Biochemist: A glutamate juts from a helix of our target, an HPt domain-containing protein from Nitrososphaerota, and a nanobody is modelled against it.

The target sequence is: MSEEFLRVAKKEVSDDISAIGNLLKTCSTDSDVQKTASEIEKHIHKIKGLAPMMGQVEIGEVAALLDTLLKLVVSGRKIDGIYETLCSSFDTMDKKINGLDSDMLSLRSQILQVHKSVLQ

The starting nanobody is: QLQLVESGGGLVQAGGSLRLSCTASGFTYAMGWFRQGPGKEREFVASISYSGRNKNYADSVKGRFTISRDNAKNTLYLQMNSLKSEDTAVYYCAATDRINSSGYYSESDFKYWGKGTRVTVSS

Folding the sequences together gives this model.
């Protein structure tokens, strides 16, 4: 991977994470997420594809779980806890991409536990 | 069984500060602080959602107390500033066993409770 590719990839992933954060500012409940889910899913899907290519395997794995959940929400499924999960995921991914101390493995485990009835 | 262990209580002069901690033995959803003063019923102090984004406070502590959590450490905190004699109580950590889609939790939603830590505010 060229240094230029990695720098551009990091910027794109960072921008998608930031966009998710901005969309979440308009939400406070699972129902609010329902209205915004399509736009959030677009950013999550891009992160899922790009983060592993720049060495962010953990961000990519979390993005894959979130993409699965968000596609169901977009299709009309009601998922209890989706707002809280998206907020926790944004906070942790934002720290991770900026080189701050974060616990992506704990986040992944929490997503799987909270949403086990959907993600099994 | 999930266990909650409080710490950080003690004796403090009015106007002072204390920070309470509560360590959970495993995964928790919403968490909160309750307190029971001498001769009083247990009362709600503060709660925080799983993500940390939804926080609620009793009117008597708003602006003085701050609830927070660190999910990586399974730890809940209560920063208590501008303490008053009426804040004297045993403080209990509590946790729910499920996520609530409304984001609101009543005392009955809290299934797990710690043994408490005593806070005494002297005048």
């Amino acid at each position: 991977m060229s240094e230029e590719f990695l720098r551009v990839a990091k910027k794109e992933v960072s921008d998608d994470i930031s966009a998710i954060g901005n969309l979440l500012k308009t939400c406070s409940t699972d129902s609010d997420v329902q209205k915004t889910a399509s736009e959030i899913e677009k950013h999550i899907h891009k992160i899922k594809g790009l983060a592993p290519m720049m060495g962010q395997v953990e961000i990519g794995e979390v993005a894959a779980l979130l993409d699965t959940l968000l596609k169901l929400v977009v299709s009309g499924r009601k998922i209890d806890g989706i707002y809280e999960t998206l907020c926790s995921s944004f906070d942790t991914m934002d720290k991770k991409i900026n080189g701050l101390d974060s616990d992506m493995l704990s986040l992944r485990s929490q997503i799987l536990q909270v949403h086990k009835s959907v993600l099994q | 069984q999930l266990q909650l262990v409080e710490s950080g209580g003690g004796l403090v002069q009015a106007g002072g500060s204390l920070r309470l901690s509560c360590t959970a033995s495993g995964f928790t959803y919403a968490m909160g602080w309750f307190r029971q003063g001498p001769g009083k019923e247990r009362e709600f102090v503060a709660s925080i959602s799983y993500s940390g984004r939804n926080k609620n406070y009793a009117d008597s502590v708003k602006g003085r107390f701050t609830i927070s959590r660190d999910n990586a450490k399974n730890t809940l905190y209560l920063q208590m500033n501008s303490l008053k004699s009426e804040d004297t109580a045993v403080y209990y950590c509590a946790a729910t066993d499920r996520i609530n889609s409304s984001g609101y939790y009543s005392e009955s939603d809290f299934k797990y409770w710690g043994k408490g830590t005593r806070v005494t505010v002297s005048s």

What surrounds that glutamate?

Structural biologist: It is Glu84, numbering each chain sequentially with no antibody scheme. All the structures and outcomes here are computed predictions, and none is a measurement. The binder's Ser49, Ser51 and Asn54 hydrogen-bond to Glu84. Nearby, binder Arg53 forms a salt bridge with target Asp91, while binder Phe27 rests on target Gln110, Gln113 and Val114.

Biochemist: How does the binder fare with the substitution I99A?

Structural biologist: Ile99 lies against target Gly81. With alanine the design ranks worse, and it has no reliable placement on the target. The shorter side chain probably gives up a contact that this starting interface depends on.

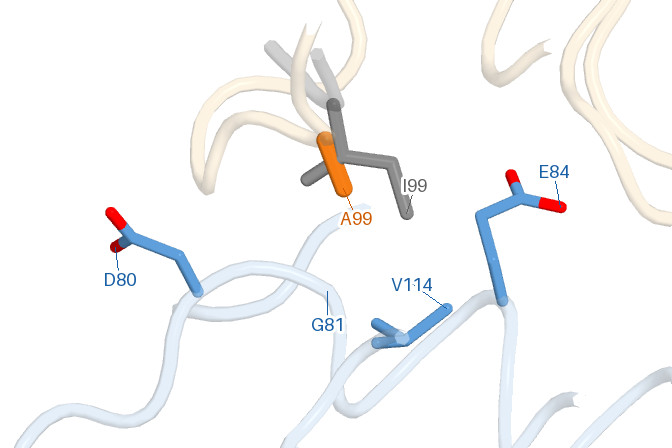
I99A near target Asp80, Gly81 and Glu84, with the old side chain gray, the new one orange and target residues blue. Throughout, dashed lines are the polar contacts of just the one model drawn; only those that persist from model to model count as bonds in the text.

Biochemist: What about S51V, also made from the start?

Structural biologist: Ser51 sits against target Glu84, hydrogen-bonding through both backbone and side chain. Valine ranks worse, leaving the binding geometry uncertain. It has no hydroxyl, and its branching close to the backbone may crowd the glutamate without offering anything in return.

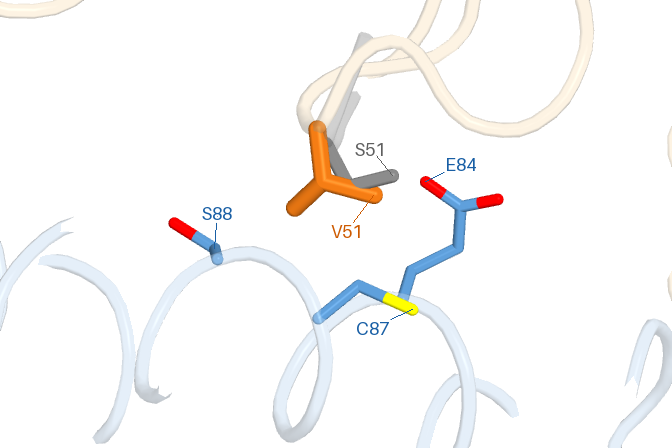
S51V overlaid on the earlier pose, beside target Glu84, Cys87 and Ser88.

Biochemist: And N54R?

Structural biologist: Asn54 hydrogen-bonds to target Glu84. The arginine design ranks better and becomes the best design so far. Arg54 bonds to the backbone of target Ser28, and binder Ile99 gains contact with Glu84. The longer side chain likely helps by tying the binder to a neighbouring loop of the target.

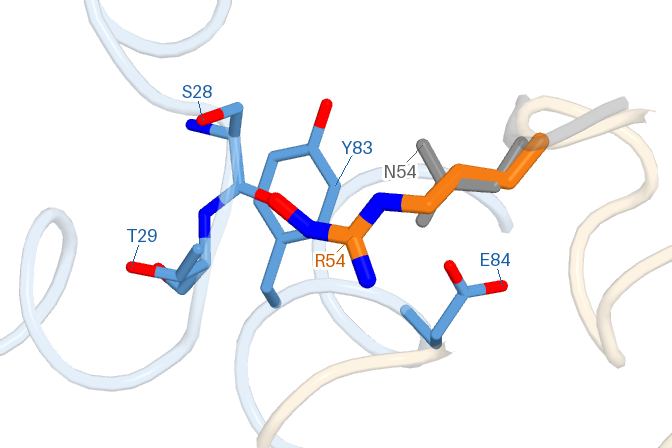
N54R with target Ser28, Thr29, Tyr83 and Glu84.

Biochemist: Keeping Arg54, what does Y50P do?

Structural biologist: Here Tyr50 touches target Glu84, Gln110 and Val114, and hydrogen-bonds to Gln110. Proline ranks far worse. No dependable complex emerges, plausibly because proline both removes the aromatic surface and constrains the backbone between Ser49 and Ser51, the binder's partners for Glu84.

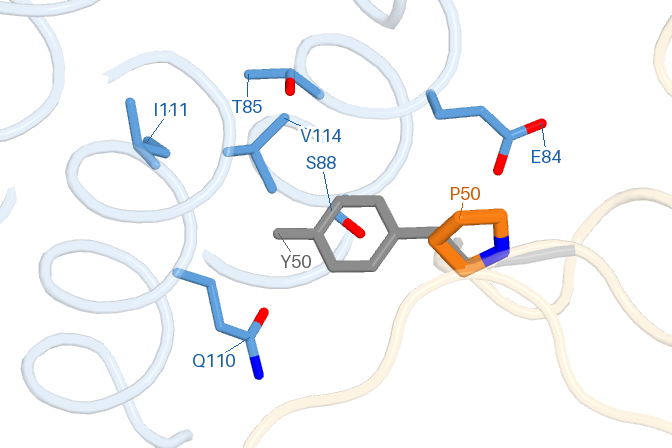
Y50P overlaid on the earlier pose, facing target Glu84, Gln110 and Val114.

Biochemist: How about Y50Q at the same position?

Structural biologist: This replaces the same ring lying across target Glu84, Gln110 and Val114, and the result ranks worse. Its contacts cannot be read with confidence. Glutamine can still hydrogen-bond and suits an ordinary backbone, so the missing ring is the likely cost.

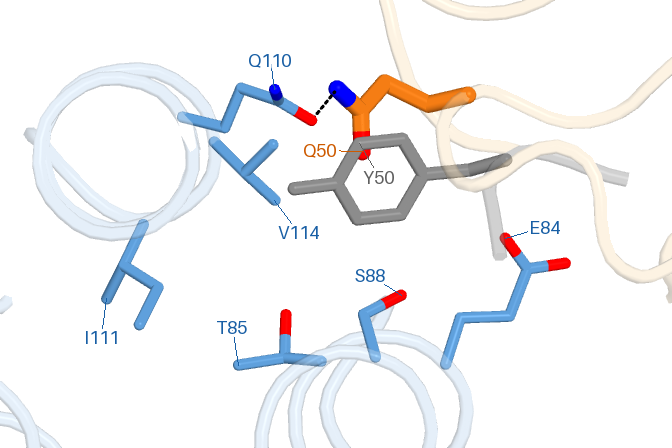
Y50Q among target Glu84, Thr85, Gln110 and Val114.

Biochemist: What happens with S101R?

Structural biologist: Ser101 rests against target Asp30. Arginine there ranks far worse, with no convincing bound arrangement. A positive charge beside an aspartate sounds attractive, but such a long side chain may not fit where serine approaches closely.

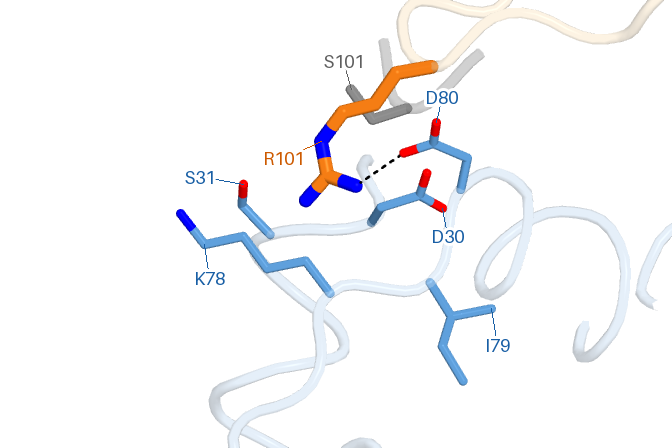
S101R near target Asp30, Ser31 and Asp80.

Biochemist: Back at position 54, how does R54Y compare?

Structural biologist: Arg54 reaches the backbone of target Ser28. Exchanging it for tyrosine gives a design that ranks far worse and cannot be placed securely. A rigid ring probably cannot reproduce the flexible reach of arginine, and the positive charge near target Glu84 goes too.

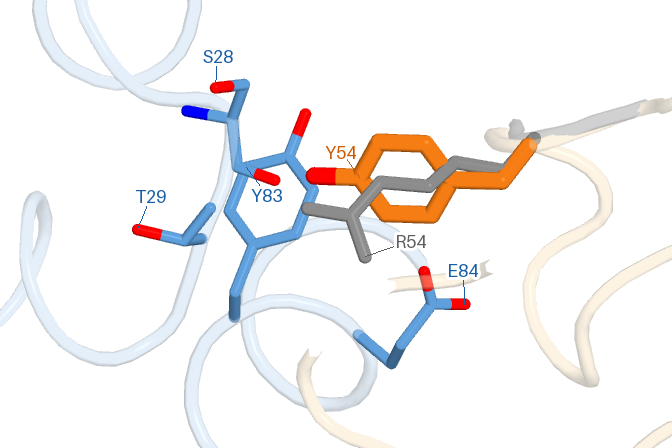
R54Y overlaid on the earlier pose, with target Ser28, Tyr83 and Glu84.

Biochemist: And S51V, now with Arg54 present?

Structural biologist: Ser51 still hydrogen-bonds to target Glu84 and lies against it. This time valine ranks far worse than the best design so far, again without a trustworthy pose. Arg54 apparently does not compensate for a short, nonpolar branch beside the glutamate.

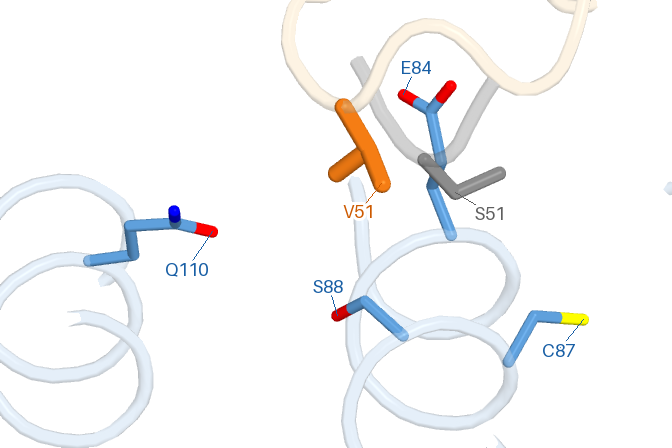
S51V beside target Glu84, Cys87, Ser88 and Gln110.

Biochemist: What does Y50T give?

Structural biologist: Tyr50 spans target Glu84, Gln110 and Val114, its hydrogen bond going to Gln110. The threonine design ranks far worse, and its interface is unresolved. Threonine keeps a hydroxyl but is presumably too short to cover that surface.

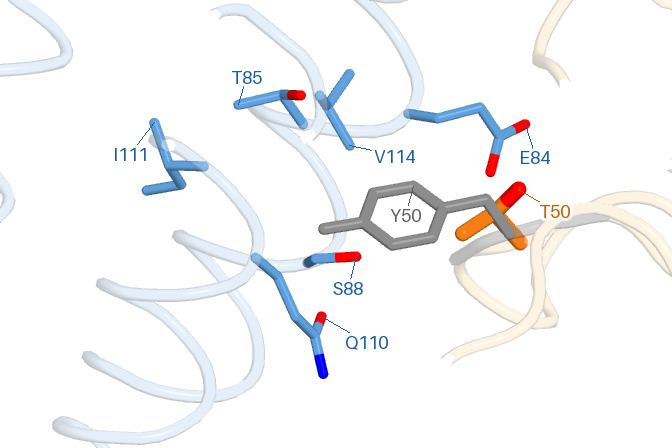
Y50T facing target Glu84, Ser88, Gln110 and Val114.

Biochemist: How does R54D turn out?

Structural biologist: It removes the arginine bonded to the backbone of target Ser28, and it ranks far worse. There is no firm structure to inspect, but aspartate is short, cannot donate that hydrogen bond and may be repelled by target Glu84.

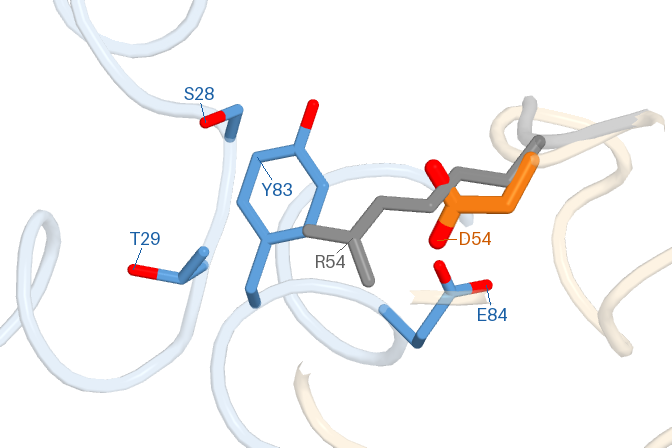
R54D overlaid on the earlier pose, near target Ser28, Thr29 and Glu84.

Biochemist: Moving to the binder's first loop, what about Y29G?

Structural biologist: Tyr29 leans on target Val114. With glycine the design ranks far worse and finds no clear seat on the target. Deleting the side chain likely uncovers the valine and may also loosen the binder's loop.

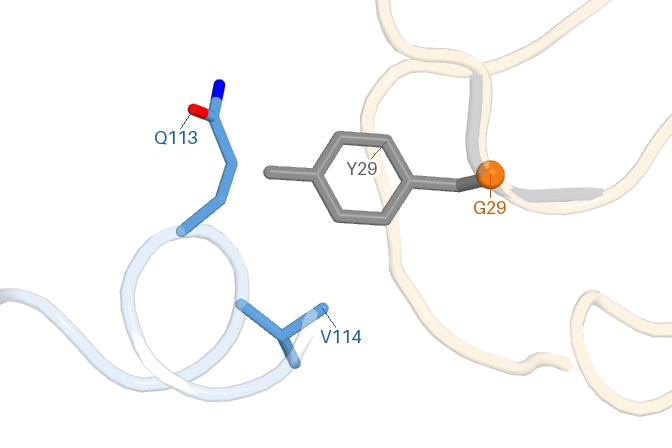
Y29G overlaid on the earlier pose, with target Gln113 and Val114.

Biochemist: What is the result for S51Y?

Structural biologist: Ser51 is held against target Glu84 by hydrogen bonds. Tyrosine ranks far better, making this the best design so far. The binder shifts, and Tyr51 lies across target Glu84, Thr85, Ser88 and Val114, hydrogen-bonding to Thr85. Binder Tyr29 gains a hydrogen bond to Glu84, and Ile99 reaches target Asp80. In exchange, binder Phe27 leaves target Gln110, while Tyr50 loses its Glu84 contact and its hydrogen bond to Gln110.

Serine's bonds are therefore replaceable. Unlike valine, tyrosine seems to repay their loss with broad packing and a new polar partner.

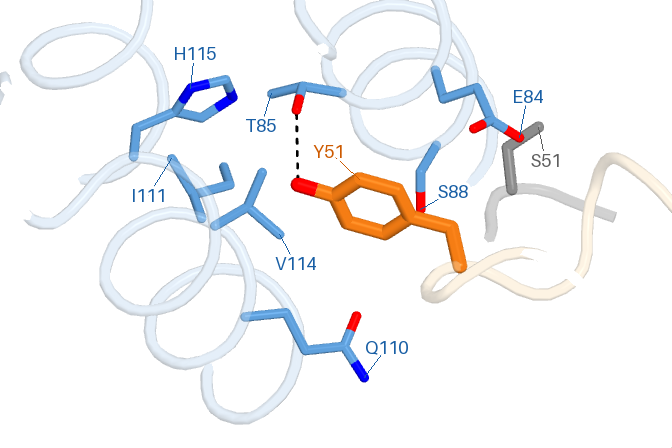
S51Y among target Glu84, Thr85, Ser88 and Val114.

Biochemist: Carrying Tyr51 and Arg54 forward, how does Y29F do?

Structural biologist: Tyr29 now touches target Val114 and hydrogen-bonds to Glu84. Phenylalanine ranks far worse, and the complex becomes uncertain. Only the hydroxyl is removed, which suggests that its bond to the glutamate is central to the shifted pose.

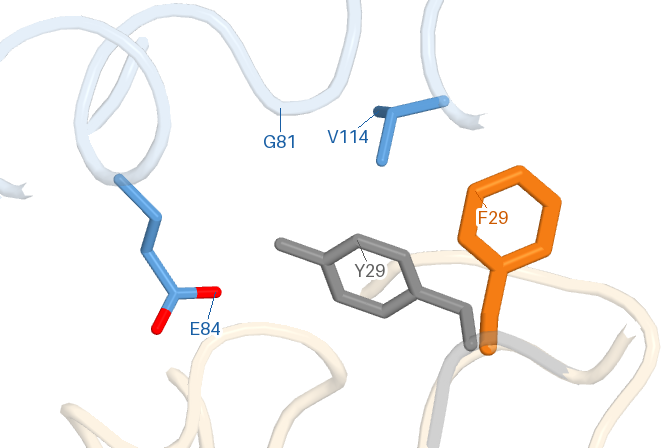
Y29F overlaid on the earlier pose, near target Gly81, Glu84 and Val114.

Biochemist: And the equivalent substitution Y50F?

Structural biologist: Tyr50 now rests on target Gln110 and Val114. The design ranks about the same, so tyrosine stays. Phe50 keeps those contacts, implying that in this pose the ring does the work. The same chemical change can matter greatly or hardly at all, apparently depending on whether the hydroxyl has a partner.

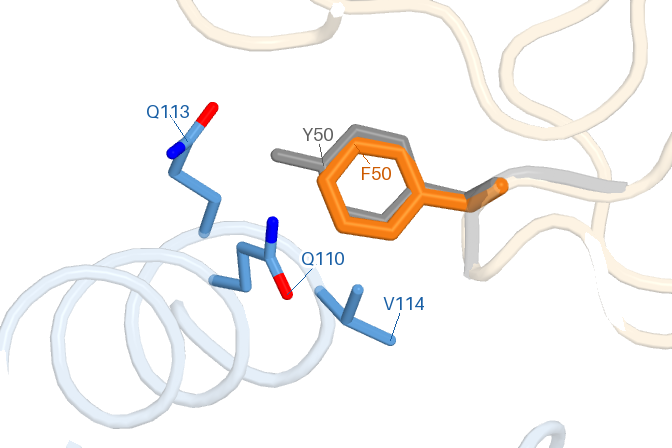
Y50F against target Gln110, Gln113 and Val114.

Biochemist: What follows from F27G?

Structural biologist: Phe27 covers target Gln113 and Val114. Without its ring, the design ranks far worse. Gly27 only grazes Gln113, and binder Tyr29 loses both its Glu84 hydrogen bond and its Val114 contact. Phe27 thus appears to position its neighbour as well as supplying packing of its own.

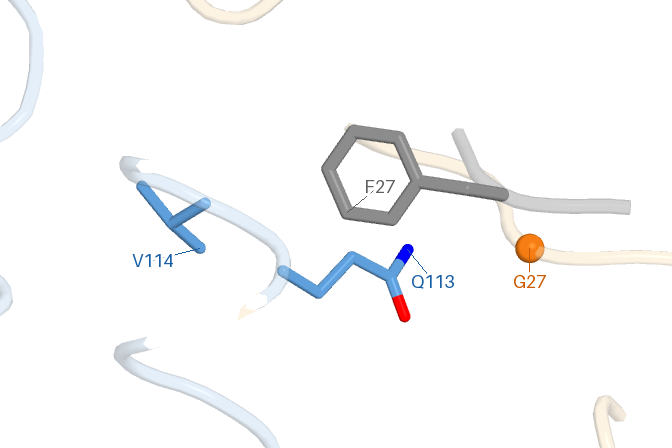
F27G beside target Gln113 and Val114.

Biochemist: Where does S101D land?

Structural biologist: Ser101 touches target Asp30 and, in this design, hydrogen-bonds to its backbone. Aspartate ranks better and is carried forward. Asp101 preserves those interactions and adds contact with target Thr29, although it puts a negative charge close to Asp30. Given the arginine result, a compact polar fit against this stretch may count for more than charge pairing.

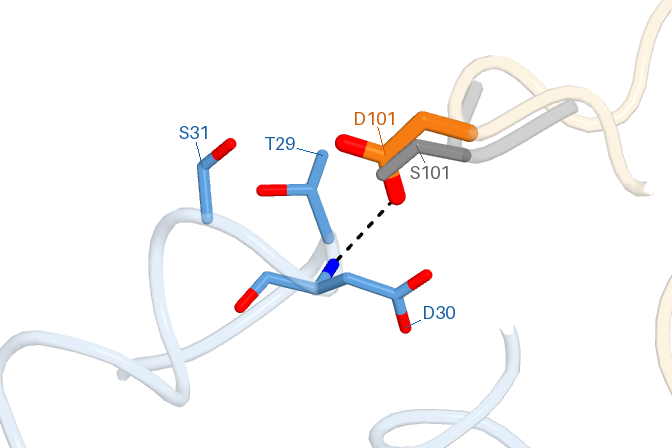
S101D with target Thr29, Asp30 and Ser31.

Biochemist: With Tyr51, Arg54 and Asp101 in place, what does I99A do?

Structural biologist: Ile99 now contacts target Asp80 and Gly81. Here alanine ranks better, and it is kept. Ala99 still touches Asp80, binder Arg98 gains a salt bridge to that aspartate, and Tyr51 extends to target Gln110. Binder Asp101 trades its packing on Thr29 and Asp30, and its bond to the Asp30 backbone, for a hydrogen bond to the backbone of target Ser31.

The same substitution ranks worse in the starting design. Perhaps, with the interface supported elsewhere, a smaller residue lets the loop settle differently.

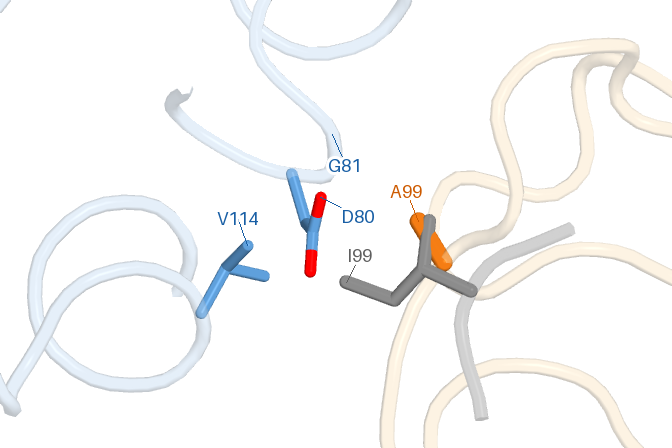
I99A near target Asp80, Gly81 and Val114.

Biochemist: Which design is best overall?

Structural biologist: The one carrying S51Y+N54R+I99A+S101D. It ranks far better than the start, and its interface is predicted with confidence.

Its sequence is: QLQLVESGGGLVQAGGSLRLSCTASGFTYAMGWFRQGPGKEREFVASISYYGRRKNYADSVKGRFTISRDNAKNTLYLQMNSLKSEDTAVYYCAATDRANDSGYYSESDFKYWGKGTRVTVSS

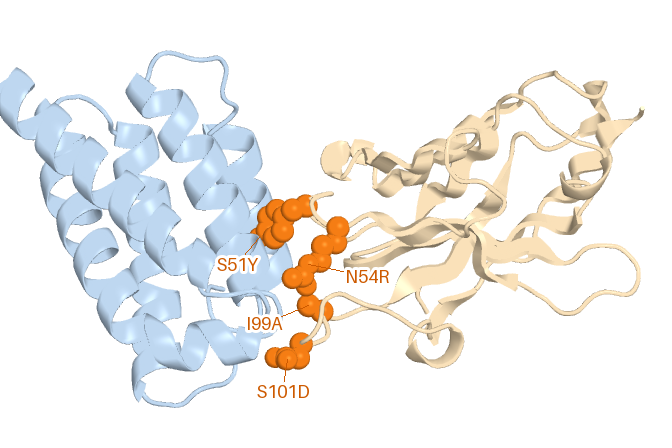
The whole final complex, with the target pale blue, the binder pale orange and side chains that differ from the start as orange spheres.

Biochemist: So what does this target want from a binder?

Structural biologist: The predictions favor aromatic rings around target Val114 and polar partners for target Glu84. On the binder, that means Phe27, a tyrosine at 29 whose hydroxyl reaches Glu84, either tyrosine or phenylalanine at 50, and Tyr51 spanning the helical surface while bonding to target Thr85. Position 54 does best with arginine, which in the final model bonds to the target's Ser28 backbone, lies against Tyr83 and forms a salt bridge with Glu84.

Toward the edge, they favor a short polar residue at binder position 101, preferably aspartate, and alanine at 99, though only alongside the other retained substitutions. Binder Ser49, Arg53 and Arg98 pair with target Glu84, Asp91 and Asp80 respectively, but no substitution tests their importance.

They disfavor glycine at binder positions 27 and 29, loss of the Tyr29 hydroxyl, proline or the smaller polar residues tried at 50, valine at 51, tyrosine or aspartate at 54, and arginine at 101.